Scientist: The target is an IrrE N-terminal-like domain-containing protein from unclassified Deltaproteobacteria: MRMILPPLKERRLVDRYLASFFRDYRPSAFKKAISSLSRFYHLKMPKVEWFEYLDWGKTAGKTYENGQIYLVHPENWKRGRKYNSERSWINTAYHEIGHYVFWADAESKADKFAFRMVRGLNNHK

The starting design is a 90-residue minibinder: QSVLEMLDNAFEDMVEERFDNPNFNAKSAKKYKKLMRKIVLNDKKLSFKQKIKILREIKKYHKLILKAKSSEFSQVSMDFVFSVEKIIAQ

Folding the sequences together gives this model.
Amino acid sequence: MRMILPPLKERRLVDRYLASFFRDYRPSAFKKAISSLSRFYHLKMPKVEWFEYLDWGKTAGKTYENGQIYLVHPENWKRGRKYNSERSWINTAYHEIGHYVFWADAESKADKFAFRMVRGLNNHK
Amino acid sequence: QSVLEMLDNAFEDMVEERFDNPNFNAKSAKKYKKLMRKIVLNDKKLSFKQKIKILREIKKYHKLILKAKSSEFSQVSMDFVFSVEKIIAQ
Repeated sequence: MRMILPPLKERRLVDRYLASFFRDYRPSAFKKAISSLSRFYHLKMPKVEWFEYLDWGKTAGKTYENGQIYLVHPENWKRGRKYNSERSWINTAYHEIGHYVFWADAESKADKFAFRMVRGLNNHK
Repeated sequence: QSVLEMLDNAFEDMVEERFDNPNFNAKSAKKYKKLMRKIVLNDKKLSFKQKIKILREIKKYHKLILKAKSSEFSQVSMDFVFSVEKIIAQ
């Protein structure tokens, strides 16, 4: 089962855009990150809806077959959660995008996508 | 290729196998522990103190990946690399 990822330079930009959105809440930063990934995978832009919490706080994101993605907004992530780091939010976003991109039912495959998106980001400075 | 890059790549290869191998176990992880130890011990730029500290981190984190859930693998991997980077910078 092959999982093709954007090259490191592109993944670094996506990660920066997600970090920017987490910090500043500017919708354009999130849109740039998702647009980059959608173009790479030749997919329509997913519809993303923002929530204060999901499933009584049991989950931080959901992806549906129709391509809709639900995510806890960064503002609410910071205020109401024990594990509320920027990195954990970005990894959640990658996890849900992994479900969208690969139509992956398995949580493990979505987690593998999230892992691979950040793989090597620290390798050259 | 720096020692940090080699250790990061080896650790990430271990995590890839943890994802892909349903029979991944302590013996599997030990293979990567030995590889990473060899990388550290063969490096000529690290001080003796740095080598000892990094070997301790390798021992700690290869065990953590065995116990981690797949949702935690990315964080464990990044924590390892960050910890080693700090030791190298000392």

How does it sit?

Colleague: Every structure and binding outcome here is computed, not measured. The binder's helices 1 and 4 meet around target F115, touching it with E12, V15, E16, F19 and S74. Acidic side chains on helix 1 pair with target K112, R116 and R119, while binder S70 hydrogen-bonds to target D111.

Scientist: Does E5K with S70F favour binding or disfavour it?

Colleague: It strongly disfavours predicted binding. Binder E5 originally touches target N123, and phenylalanine cannot replace S70's hydrogen bond to target D111. No reliable pose emerges, and either substitution could be responsible. The start remains our reference, the design to beat.

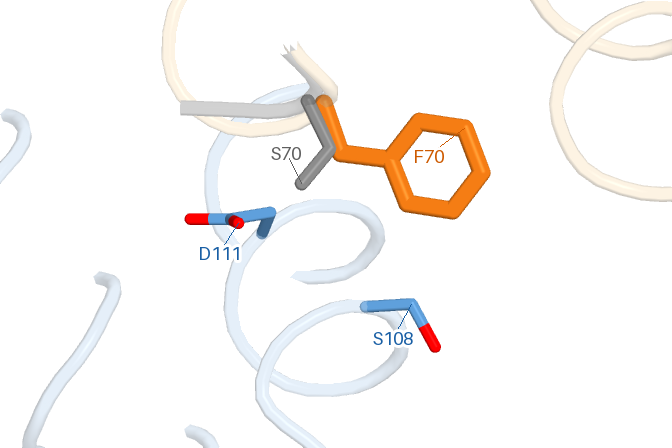
Binder S70F near target S108 and D111, with the old side chain gray, the new one orange and target residues blue. Here and below, any dashes link polar atoms that lie close in one sampled model; the text follows the consensus of the predictions, so the two can differ.

Scientist: Could E5Q with M78L give the binder a tighter hold?

Colleague: No, the predicted hold stays similar. Binder Q5 only grazes target N123, and L78 keeps methionine's contact with target R87 but loses V118. Neither substitution is kept.

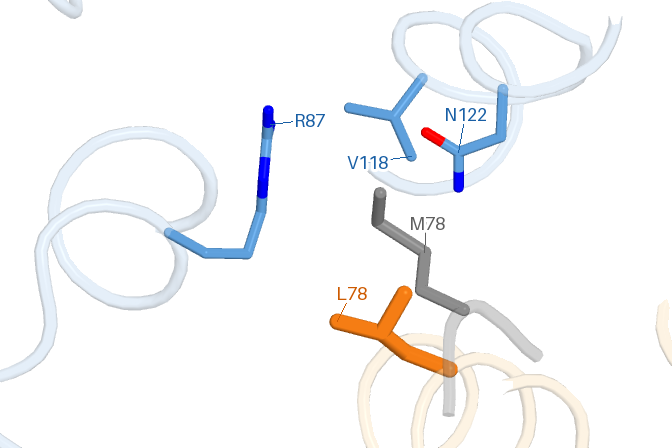
Binder M78L with target R87, V118 and N122.

Scientist: Is binding lower or higher after E5V and N9V?

Colleague: Much lower, by prediction, with no dependable pose. In the reference, binder E5 rests against target N123, and N9 brushes R119 and N123. Valines may suit this polar edge poorly, and their branching could also weaken helix 1.

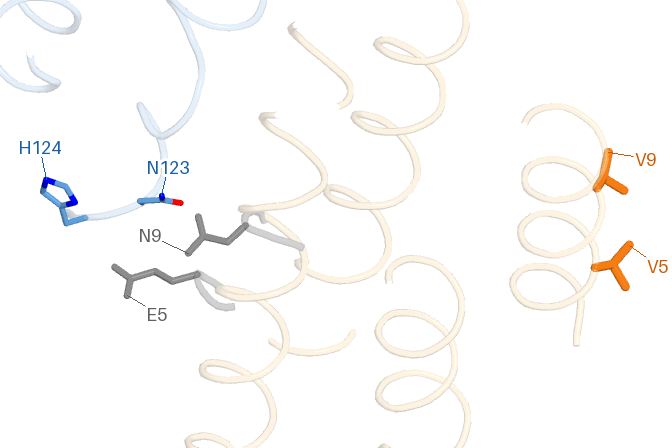
Binder N9V and E5V, laid onto the earlier pose, with target N123 and H124.

Scientist: With E5Q and E12D, does the binder become less sticky?

Colleague: No, it is predicted to be far stickier, and becomes the reference. Binder Q5 still meets target N123. The shorter D12 stays against target F115 and R119, but gives up the R119 salt bridge and the hydrogen bond to G120's backbone. Those losses don't explain the gain. E5Q's earlier appearance in a neutral pair points toward E12D without isolating it.

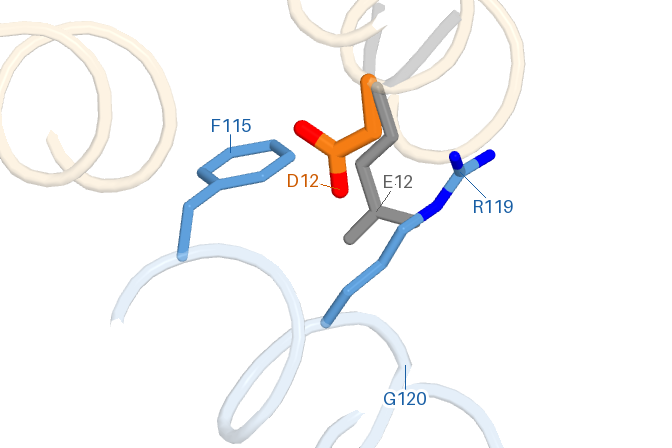
Binder E12D with target F115, R119 and G120.

Scientist: Should S2T with S74A be avoided?

Colleague: As a pair, yes: predicted binding drops sharply, and the pose becomes uncertain. Binder S2 lies in a loop without lasting target contact, while S74 touches target F115. The contacts don't explain why such modest changes cost so much.

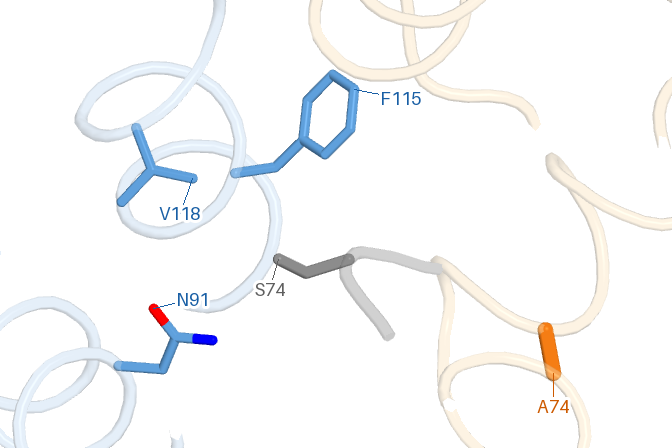
Binder S74A, laid onto the earlier pose, with target N91, F115 and V118.

Scientist: Is the design with F19V and S74D better, worse, or the same as the reference?

Colleague: Far worse in the prediction, with no convincing placement. Binder F19 spans target D111, K112 and F115, a surface valine is probably too small to cover. S74D also puts a charge beside the target's F115 ring, so both could hurt.

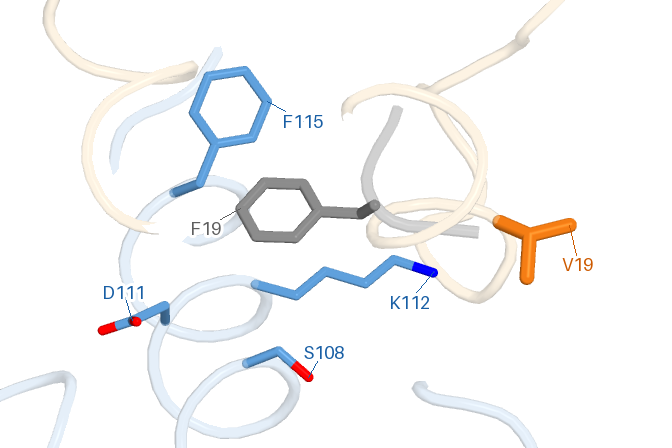
Binder F19V, laid onto the earlier pose, with target D111, K112 and F115.

Scientist: Does V15I with R18L favour binding or disfavour it?

Colleague: Neither, the prediction suggests. Binder I15 meets target F115 as valine does, so the extra carbon seems tolerated. Position 18 makes no lasting contact either way, and binder S70 loses its contact with target S108. The reference stands.

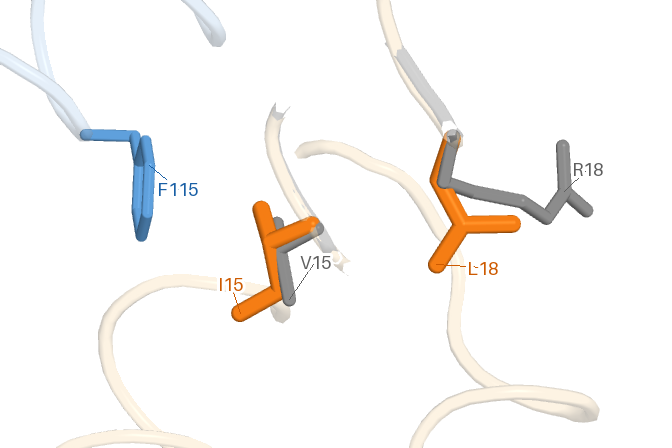
Binder V15I and R18L with target F115.

Scientist: Could I52K with S70P tighten the hold?

Colleague: No, the modelled hold is looser. Binder position 52, in helix 3, stays out of the interface. P70 still touches target D111, but loses serine's hydrogen bond to it and the contact with S108. The missing hydroxyl is a plausible cause, though proline or I52K might also disturb the fold.

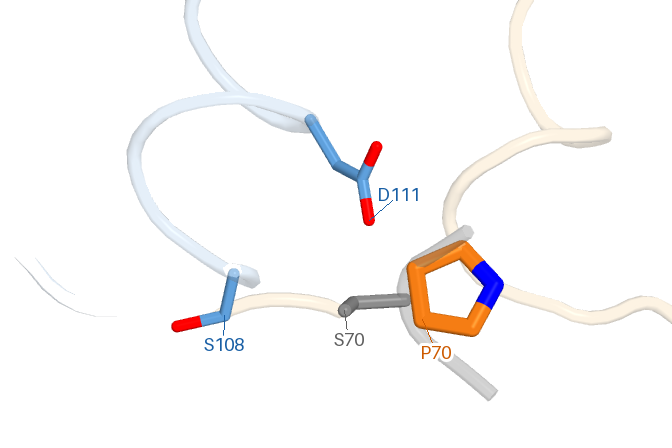
Binder S70P with target S108 and D111.

Scientist: Is binding lower or higher after D12I and F19N?

Colleague: Predicted binding is much lower, leaving no trustworthy pose. Both original residues flank target F115, with binder D12 also touching R119. Isoleucine brings a nonpolar group toward that arginine, and asparagine lacks F19's broad ring, so either could spoil the fit.

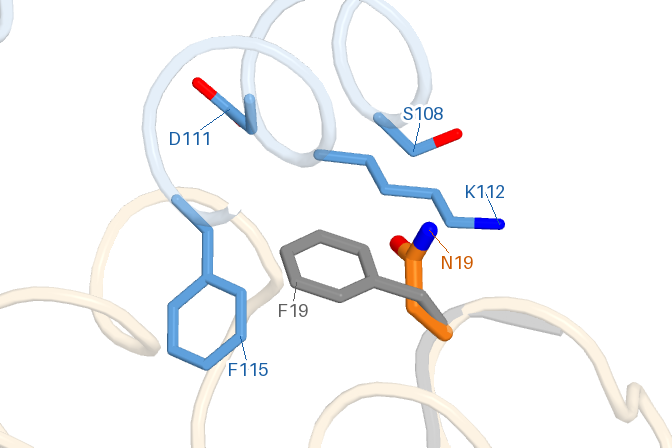
Binder F19N, laid onto the earlier pose, with target D111, K112 and F115.

Scientist: With Q5E and F19V, does the binder become less sticky?

Colleague: Yes, it is expected to be far less sticky, and its placement is unclear. Q5E merely restores the starting residue beside target N123, so suspicion falls on losing the binder's ring against target D111, K112 and F115.

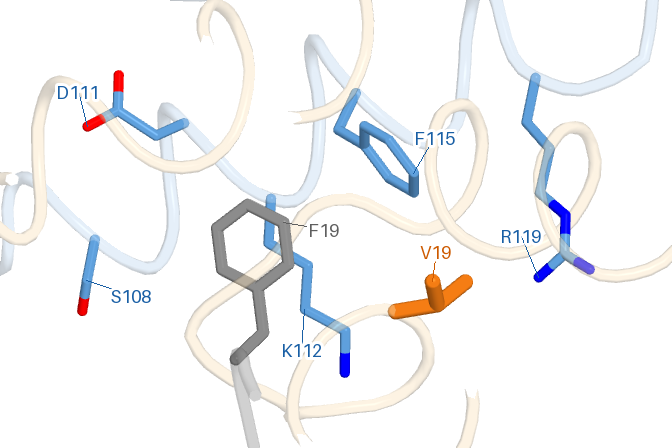
Binder F19V, laid onto the earlier pose, with target D111, K112, F115 and R119.

Scientist: Should D12N with S74A be avoided?

Colleague: No, it boosts predicted binding, and both substitutions enter the reference. Binder N12 keeps contact with target F115 and R119, and A74 with F115. Binder M78 and V81 gain contacts with target V118 and N122 respectively, while E16 loses packing against target R116, and S70 against S108. Helix 4 may be settling differently. Since S74A also appears in a much poorer design, its effect may depend on the accompanying substitution.

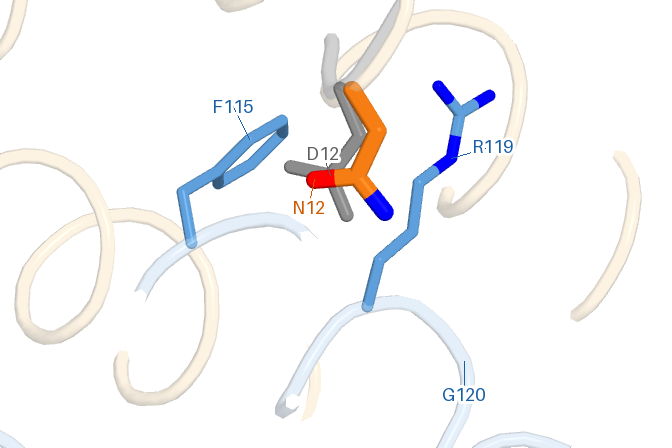
Binder D12N with target F115, R119 and G120.

Scientist: Is the design with M36Q and Q75L better, worse, or the same?

Colleague: Better, as computed, and it becomes the reference. Binder position 36, in helix 2, has no lasting target contact before or after. L75 touches target S88 as well as glutamine's partner R87, and the backbone of binder S71 gains a hydrogen bond to target N91. Leucine may seat helix 4 more snugly, although M36Q could contribute.

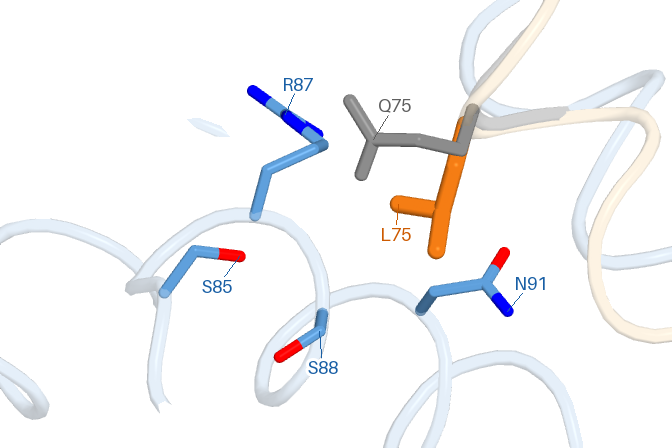
Binder Q75L with target S85, R87, S88 and N91.

Scientist: Does D20F with A74G favour binding or disfavour it?

Colleague: It heavily disfavours modelled binding. Binder F20 lies against target K112 but cannot form aspartate's salt bridge, and binder E16 loses its bridge to that lysine too. G74, lacking alanine's methyl, scarcely reaches target F115. Lost charge pairing and thinner packing could both matter.

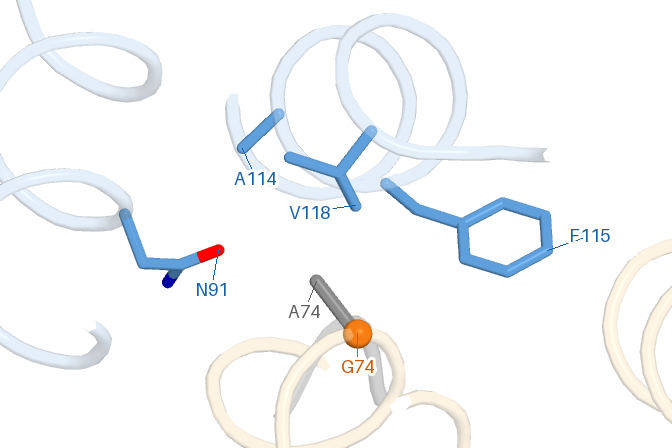
Binder A74G with target N91, A114, F115 and V118.

Scientist: Could V15P with S77E give a tighter hold?

Colleague: No, a far looser hold is predicted, without a credible pose. Binder V15 and S77 both touch target F115 in the reference. Proline probably distorts helix 1, while glutamate brings bulk and charge next to the ring.

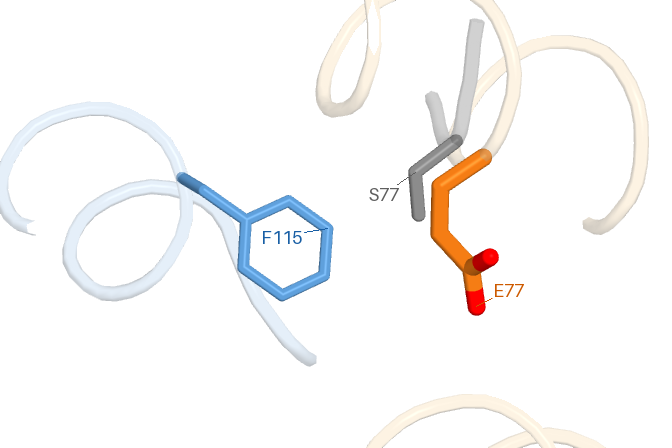
Binder S77E, laid onto the earlier pose, with target F115.

Scientist: Is binding lower or higher after E16D and S70A?

Colleague: Lower, in the prediction. Binder D16 retains salt bridges to target R116 and R119 but loses K112 and F115, presumably because it is shorter than glutamate. Binder A70 touches target D111 without serine's hydrogen bond. The two costs can't be separated.

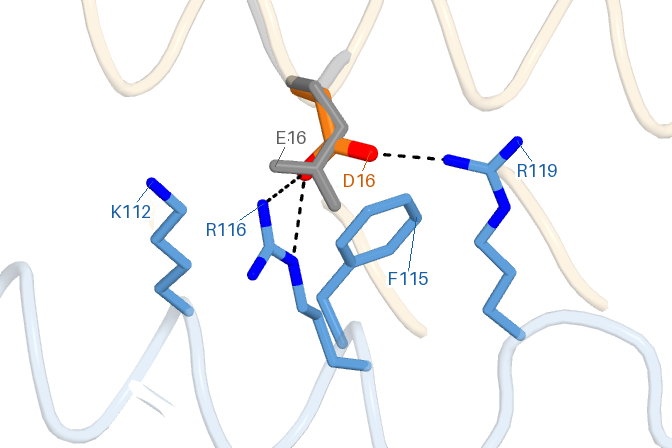
Binder E16D with target K112, F115, R116 and R119.

Scientist: With E16Q and F19L, does the binder become less sticky?

Colleague: Yes, much less sticky as modelled, with no settled pose. Glutamine has the length of binder E16 but lacks the charge that pairs with target K112, R116 and R119. Leucine keeps position 19 hydrophobic but removes the flat ring beside target F115. Together, even these near matches seem insufficient.

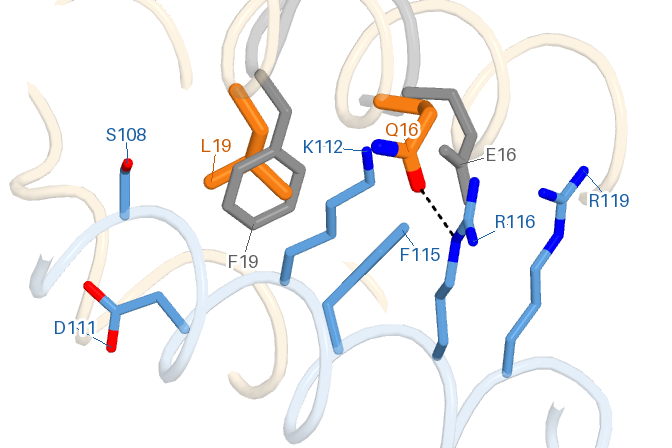
Binder E16Q and F19L with target D111, K112, F115, R116 and R119.

Scientist: Should E16L with F19K be avoided?

Colleague: Yes, computed binding drops steeply, and no pose is reliable. Leucine cannot make binder E16's salt bridges, and lysine replaces F19's ring with a positive charge that target K112 may repel.

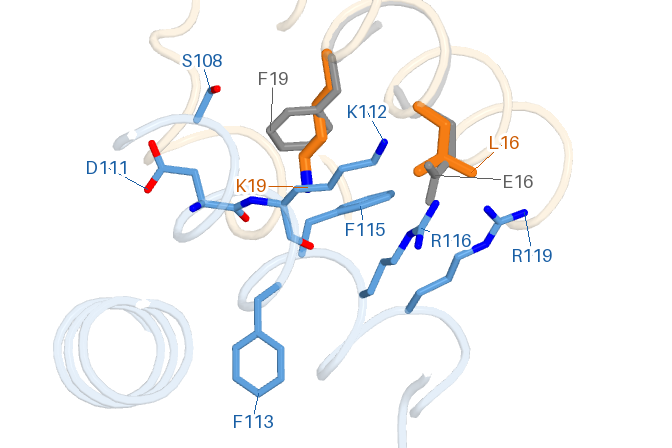
Binder E16L and F19K, laid onto the earlier pose, with target K112, F115, R116 and R119.

Scientist: Is the design with Q5E and N9D better, worse, or the same as the reference?

Colleague: About the same in predicted binding, so neither is kept. Binder E5 still touches target N123, D9 grazes R119 but no longer N123, and binder E85 gains a hydrogen bond to target H124. This edge seems to accept modest polar exchanges.

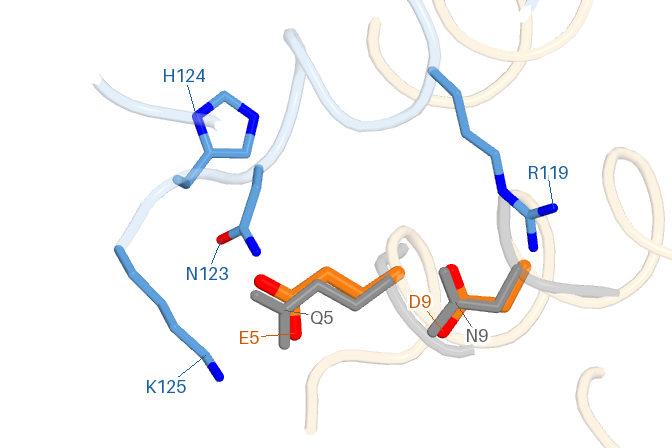
Binder Q5E and N9D with target R119, N123, H124 and K125.

Scientist: Which design is best overall?

Colleague: The one carrying E5Q, E12N, M36Q, S74A and Q75L, with a confidently modelled interface and far better predicted binding than the start: QSVLQMLDNAFNDMVEERFDNPNFNAKSAKKYKKLQRKIVLNDKKLSFKQKIKILREIKKYHKLILKAKSSEFALVSMDFVFSVEKIIAQ

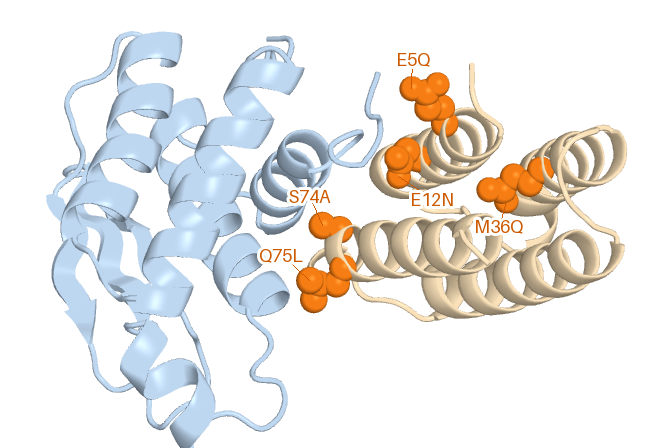
The final complex, with the target pale blue, the binder pale orange and side chains that differ from the start as orange spheres.

Scientist: What does this target want from a binder?

Colleague: The predictions favour enclosing target F115 with an aromatic F19, valine or isoleucine at 15, a short polar residue at 12, and small, uncharged A74 and S77. They favour acidic binder D13, E16 and D20 opposite target K112, R116 and R119, with glutamate's reach at 16. On helix 4, they favour S70's hydroxyl for target D111 and leucine at 75 against target R87 and S88.

Because the substitutions come in pairs, these individual preferences are inferences. The designs to avoid, by prediction, replace binder F19, remove the charge at 16 or 20, lose the hydroxyl at 70, put acids at 74 or 77, or introduce proline or glycine into the contacting helices.